# Fitting a nanobody to D-ribose pyranase

A tryptophan on a β-strand of the target, D-ribose pyranase, was the most distinctive residue of this binding site. The site continued across a neighbouring strand and onto nearby helices, and the starting nanobody reached it with all three of its binding loops, CDR1, CDR2 and CDR3.

Target sequence: MLKTGILNPQILSLLSRVRHTNTIVIADRGFPFWSMIETIDISLIDDMPKVLDVLRAIREQSIFGKAWMAQEFLENNSQTIVDSFATAFERISLAHEPHEQFKKRVPHAIGLIRTGETIQYANIILESA

Starting nanobody: QVQLQESGGGLVQPGGSLRLSCAASGFIFFGYTMSWVRQAPGEGREWVSGINLSPDRTDYADSVKGRFTIARDNVKNTLYLLMDSLKSDDTAVYYCAKHDWTNIKGRLEDIDSWGQGTQVTVSS

Predicted complex (target, then binder):
Amino acid sequence: MLKTGILNPQILSLLSRVRHTNTIVIADRGFPFWSMIETIDISLIDDMPKVLDVLRAIREQSIFGKAWMAQEFLENNSQTIVDSFATAFERISLAHEPHEQFKKRVPHAIGLIRTGETIQYANIILESA
Amino acid sequence: QVQLQESGGGLVQPGGSLRLSCAASGFIFFGYTMSWVRQAPGEGREWVSGINLSPDRTDYADSVKGRFTIARDNVKNTLYLLMDSLKSDDTAVYYCAKHDWTNIKGRLEDIDSWGQGTQVTVSS
């Protein structure tokens, strides 16, 4: 058994394949399904796991420089929620864009990790440094 | 439409202090990194200071470190710059600036919106 870090073998496989400019998605429970990319669905029930659980685990294993979220995340969520995401990003630089523009990036990702997250528009696209 | 309105500039003696304010509207203020940029007469724009959205990170140009303090109030949608120990070199128009990206590094290319500016004049 691994001593620390991510235990999920599909997530470990995905992260081992990430290279410069590749992107991955961490998706909330309701984000659409994209049949053309690898989807690792780890949702169990609502809020298990949360998007930030996955972000924190991945951030400790791989280096990401940029991230995107939907502008609708800012519009539909409290400052407290927005601050909790900002803290979890640490040194990863984040931009917001309209959800329709955000979704256009998804087919170019090498994989998507689906969570049980219930926060609206909580999807994250991460770009490898 | 993003609107940034600076205030609090004026004439001050060397060694004096000023507090600049920037009222923000037309966007979700607490979601964005903000900065102050200045332009002295006849010169290009110089990044002065930046603050992230949380705000748990700040950064300053070397020319103002220890003298200037950036702050924000995410409830009032206001950005601040407290300027102490002012020098004649600090004479400039000061602009409030909104960033596309949350990083706070002093890069003018990361700024997507600017205010009209407020004049600070330091003279004996």
């Amino acid at each position: 058994m691994l001593k620390t870090g991510i235990l999920n073998p599909q997530i470990l496989s995905l992260l081992s394949r990430v290279r410069h400019t590749n992107t991955i998605v961490i998706a909330d429970r309701g984000f659409p399904f994209w049949s053309m990319i690898e989807t690792i669905d780890i949702s169990l029930i609502d809020d298990m796991p949360k998007v930030l659980d996955v972000l924190r685990a991945i951030r400790e294993q791989s280096i990401f420089g940029k991230a995107w979220m939907a502008q609708e995340f800012l519009e539909n969520n409290s400052q407290t929620i927005v601050d909790s995401f900002a803290t979890a990003f640490e040194r990863i630089s984040l931009a917001h864009e309209p959800h329709e523009q955000f979704k256009k990036r998804v087919p170019h990702a090498i994989g998507l990790i689906r969570t049980g997250e219930t926060i609206q528009y909580a999807n994250i696209i991460l770009e490898s440094a | 439409q993003v609107q940034l309105q600076e205030s609090g500039g004026g004439l001050v003696q060397p060694g004096g202090s000023l507090r600049l304010s920037c009222a923000a509207s037309g966007f979700i203020f607490f979601g964005y990194t903000m900065s102050w940029v200045r332009q002295a007469p006849g010169e290009g724009r110089e990044w002065v200071s930046g603050i992230n959205l949380s705000p748990d990170r700040t950064d300053y140009a070397d020319s103002v470190k220890g003298r200037f303090t950036i702050a924000r109030d995410n409830v009032k949608n206001t950005l601040y710059l407290l300027m102490d120990s002012l020098k004649s070199d600090d004479t400039a128009v000061y602009y409030c600036a909104k960033h596309d990206w949350t990083n706070i590094k002093g890069r003018l290319e990361d700024i997507d919106s600017w205010g009209q500016g407020t004049q600070v004049t330091v003279s004996s």

All structures and binding effects described here were predicted by computation, and none was measured. Residues are numbered sequentially along each chain, not by an antibody convention. Each design was made from, and compared with, the best so far, called the incumbent.

## 1. H99E

Replacing histidine with glutamate in CDR3 increased predicted affinity, and H99E was carried forward. Neither side chain touched the target consistently, so the effect was probably indirect. Elsewhere, binder I28 gained packing against target E75, and binder S54 formed a hydrogen bond to target D83. The backbone of target E90 also switched hydrogen-bond partners, from the nanobody's R57 to its N103.

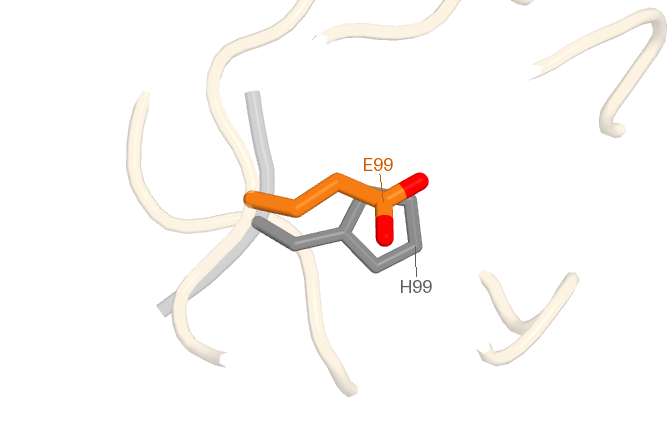
H99E, with the old side chain gray and the new one orange; target residues, blue in other close-ups, are too distant to be drawn. These views use one predicted model apiece and draw its polar contacts as dashes; the text counts only contacts that most of the models share.

## 2. L53N

Predicted affinity decreased sharply with L53N in CDR2, and the incumbent stayed. Leucine had rested against A86 on a target helix, whereas the asparagine design could not be placed reliably. An alanine side chain offers only a methyl group, which probably suited a hydrocarbon partner better than a polar amide.

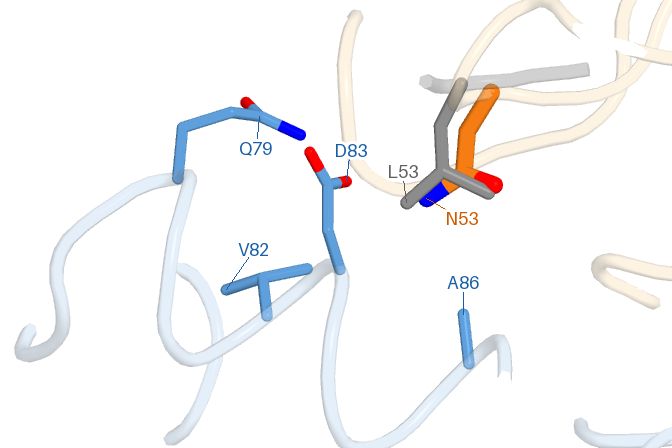
L53N beside target Q79, V82, D83 and A86.

## 3. W101L

The CDR3 change W101L caused a large decrease in predicted affinity and was discarded. The tryptophan had lain across the target's strands, against K66, W68, S93, L94 and A95. With leucine, no dependable binding arrangement emerged, suggesting that a smaller hydrophobic group could not replace the broad indole ring.

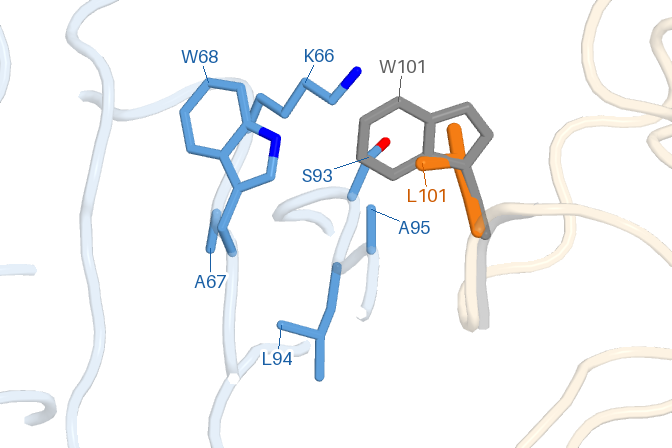
W101L with target K66, A67, W68, S93, L94 and A95.

## 4. N103H

With N103H, also in CDR3, predicted affinity decreased, so asparagine was retained. It had formed a hydrogen bond to the backbone of E90 in a target loop. Histidine kept that bond, added one to the backbone of target R91 and packed against the same arginine. These extra contacts did not explain the decline.

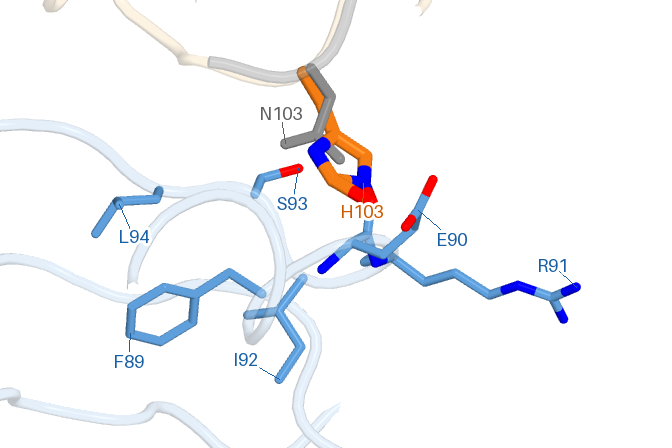
N103H alongside the target segment from F89 to L94.

## 5. Y32W

Enlarging a CDR1 aromatic residue through Y32W greatly decreased predicted affinity, leaving the incumbent in place. Tyrosine had packed against L74 on a target helix, but the tryptophan design had no well-defined position on the target. Either ring can pack against leucine in principle, so the difficulty may have been shape.

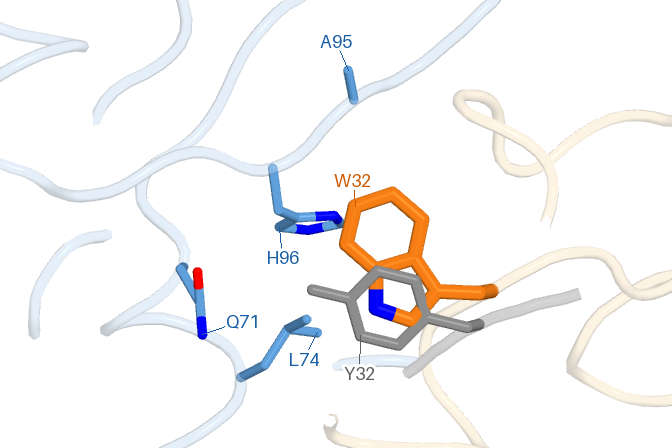
Y32W near target Q71, L74, A95 and H96.

## 6. I28Y

I28Y in CDR1 brought a steep decrease in predicted affinity and was not kept. Isoleucine had sat against L74 and E75 on the target helix, while the tyrosine complex was too uncertain for contacts to be assigned. A compact, branched side chain plausibly fitted this surface better than a long, rigid one.

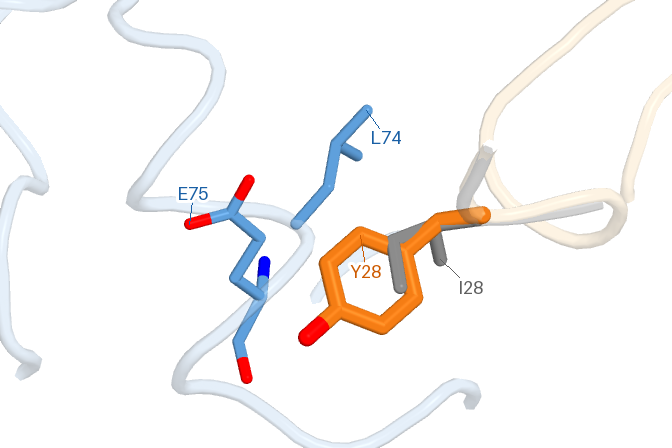
I28Y, laid onto the incumbent's pose, with target L74 and E75.

## 7. K105S

Predicted affinity increased with K105S in CDR3, which joined H99E in the new incumbent. Lysine had hydrogen-bonded to target S93, whereas serine made no lasting contact. The backbone of binder N103 now bonded to S93, and N103 also exchanged its bond to the target backbone at E90 for one at R91. Binder R57 regained its bond to the E90 backbone, while the contacts of binder I28 with target E75 and binder S54 with target D83 disappeared.

The shorter side chain may have let CDR3 settle more favorably against the strand, although no single contact could be credited.

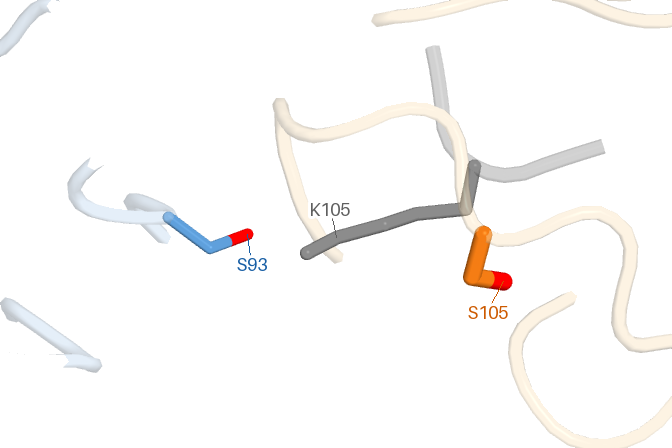
K105S next to target S93.

## 8. D100N

D100N in CDR3 left predicted affinity essentially unchanged, and the incumbent stood. Aspartate had only grazed target L94 and A95, and asparagine made similarly faint contact with these and H96. Removing the negative charge at nearly constant size apparently mattered little.

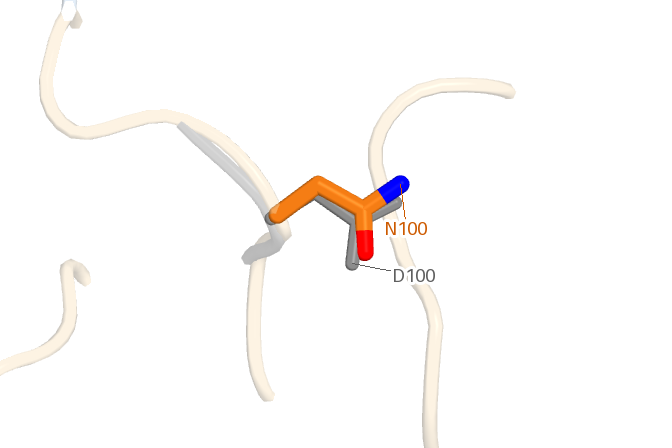
D100N, with no target residue near enough to be drawn.

## 9. T102W

A large decrease in predicted affinity followed T102W in CDR3, so threonine remained. It had packed against target L94 and hydrogen-bonded to that residue's backbone through both its own backbone and its hydroxyl. The tryptophan design yielded no trustworthy complex. Tryptophan lacks the hydroxyl, and its bulk may also have held the two backbones apart.

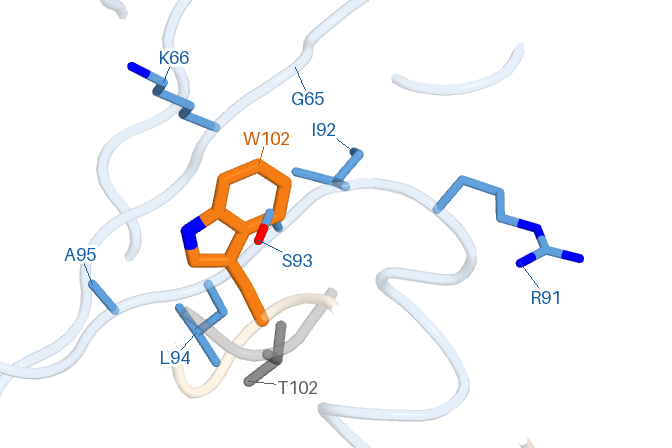
T102W, laid onto the incumbent's pose, with target G65, K66 and R91 through A95.

## 10. F30V

Shrinking a CDR1 side chain through F30V decreased predicted affinity substantially, and the change was dropped. Phenylalanine had covered target S78, Q79 and V82, where a loop entered a helix. With valine, the nanobody's placement became uncertain. Although hydrophobic, valine was probably too short to span this patch.

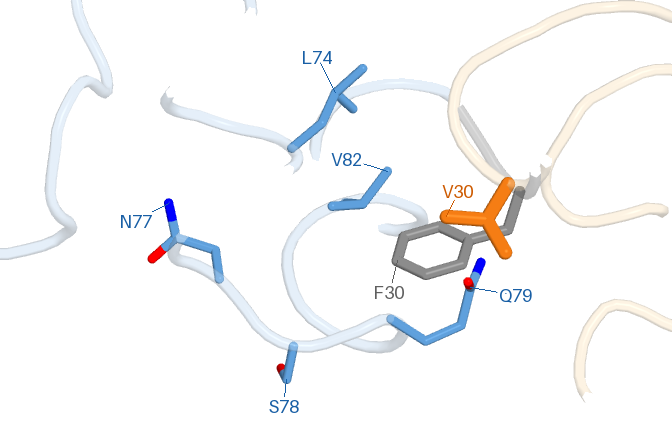
F30V among target L74, N77, S78, Q79 and V82.

## 11. L53D

L53D in CDR2 strongly decreased predicted affinity and was set aside. Where leucine had packed against target A86, aspartate merely brushed it. Binder F30 also lost contact with target S78, and binder N103 lost its bond to the backbone of target R91. Together with L53N, this suggested a need for nonpolar contact, since polar groups pay to shed water and a methyl group offers no hydrogen bond in return.

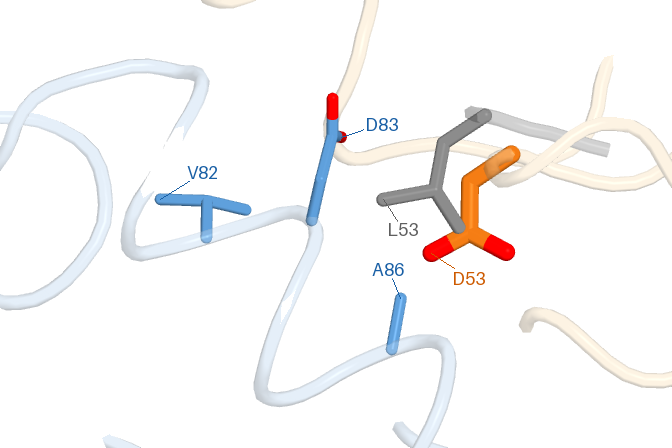
L53D facing target V82, D83 and A86.

## 12. Y32S

Predicted affinity decreased by a wide margin with Y32S in CDR1, and tyrosine was kept. Serine lost the ring's packing against target L74 and found no stable partner. Binder I28 picked up contact with target E75, but the backbone of binder N103 lost its bond to target S93. Since both a larger and a smaller residue had fared badly, tyrosine's dimensions seemed well matched to the site.

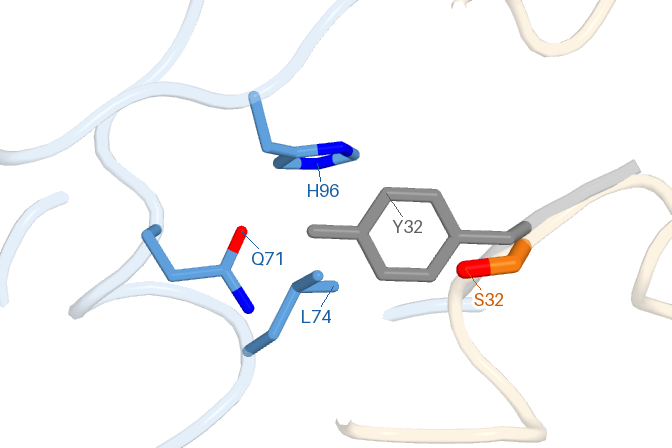
Y32S with target Q71, L74 and H96.

## 13. W101F

Exchanging one aromatic residue for another in CDR3, W101F, sharply decreased predicted affinity, so the incumbent held. Tryptophan's broad contact with target W68 and the surrounding strand residues gave way to an unreliable model of the complex. Aromatic character alone appeared insufficient, perhaps because phenylalanine covered less surface.

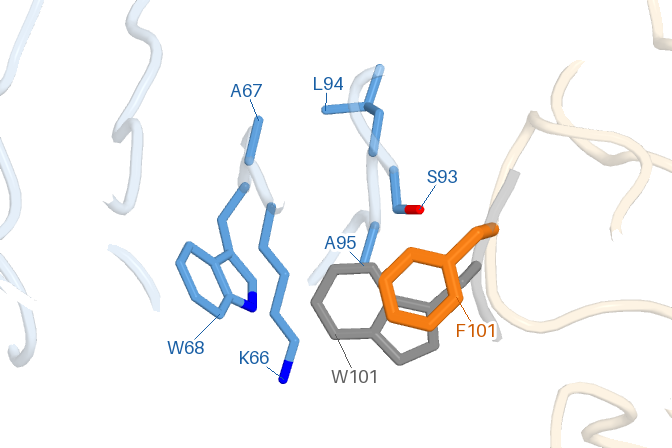
W101F beside target K66 through W68 and S93 through A95.

## 14. G31S

The CDR1 change G31S produced a large decrease in predicted affinity and was rejected. Glycine had made only glancing contact with target L74 and H96, yet the serine design had no convincing bound position. Such light contacts did not account for the loss. There may have been no room for a side chain, or the loop may have needed backbone angles that favor glycine.

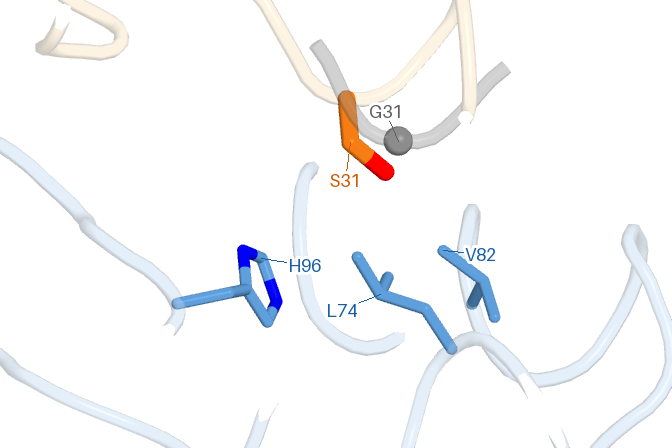
G31S near target L74, V82 and H96.

## 15. W101V

With W101V in CDR3, predicted affinity decreased greatly, and tryptophan again remained. Its packing across the target strands had no clear counterpart in the valine design, whose binding geometry was unresolved. Leucine, phenylalanine and valine all pointed to the same inference: this position depended on the size and shape of the indole.

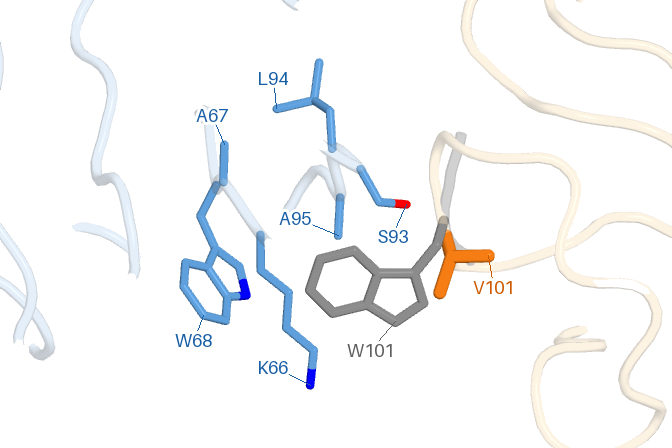
W101V, laid onto the incumbent's pose, with target K66 through W68 and S93 through A95.

## 16. D100K

Reversing a CDR3 charge with D100K increased predicted affinity, making this design the incumbent. Aspartate had scarcely reached target L94 and A95, whereas lysine packed against A95. Binder R57 meanwhile lost its bond to the backbone of target E90. Because D100N had made little difference, removing the acid was unlikely to be the whole explanation. Lysine's long hydrocarbon stem probably helped, though its positive charge may also have contributed.

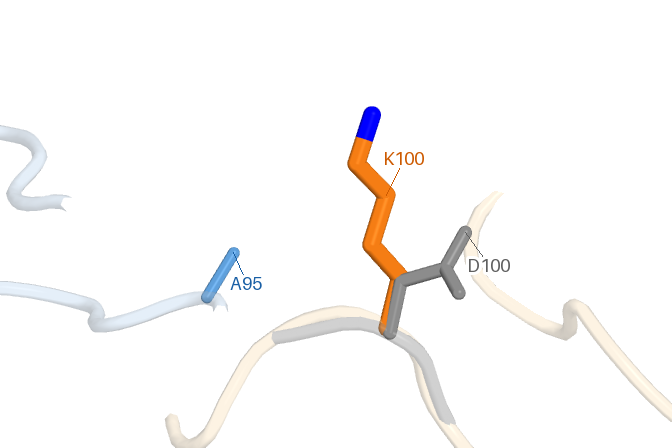
D100K next to target A95.

## The final design and what the target favored

The best design overall combined H99E, D100K and K105S, all in CDR3, and its predicted affinity was far above that of the start. Its interface was modelled with confidence.

Final nanobody: QVQLQESGGGLVQPGGSLRLSCAASGFIFFGYTMSWVRQAPGEGREWVSGINLSPDRTDYADSVKGRFTIARDNVKNTLYLLMDSLKSDDTAVYYCAKEKWTNISGRLEDIDSWGQGTQVTVSS

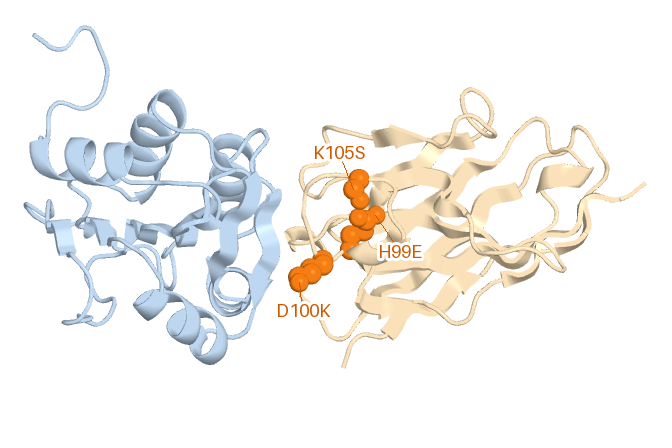
The whole final complex, with the target pale blue, the nanobody pale orange and the side chains changed by H99E, D100K and K105S as orange spheres.

Along the target's strands, the predictions favored a broad indole at binder position 101, against target W68 and its neighbours, and threonine at binder 102, bonded to the backbone of target L94. On either side, they preferred lysine at binder 100, reaching target A95, and asparagine at binder 103, bonding to target R91 and S93. The binder's E99 and S105 were favored without persistent target contacts of their own.

On the helical side, the predictions favored closely fitted nonpolar and aromatic groups: binder I28 and Y32 against target L74, binder F30 across target S78, Q79 and V82, and binder L53 against target A86, with glycine retained at binder 31. The binder changes to avoid, by these predictions, were smaller side chains at 30, 32 or 101, bulkier ones at 28, 31, 32, 102 or 103, and polar or acidic ones at 53.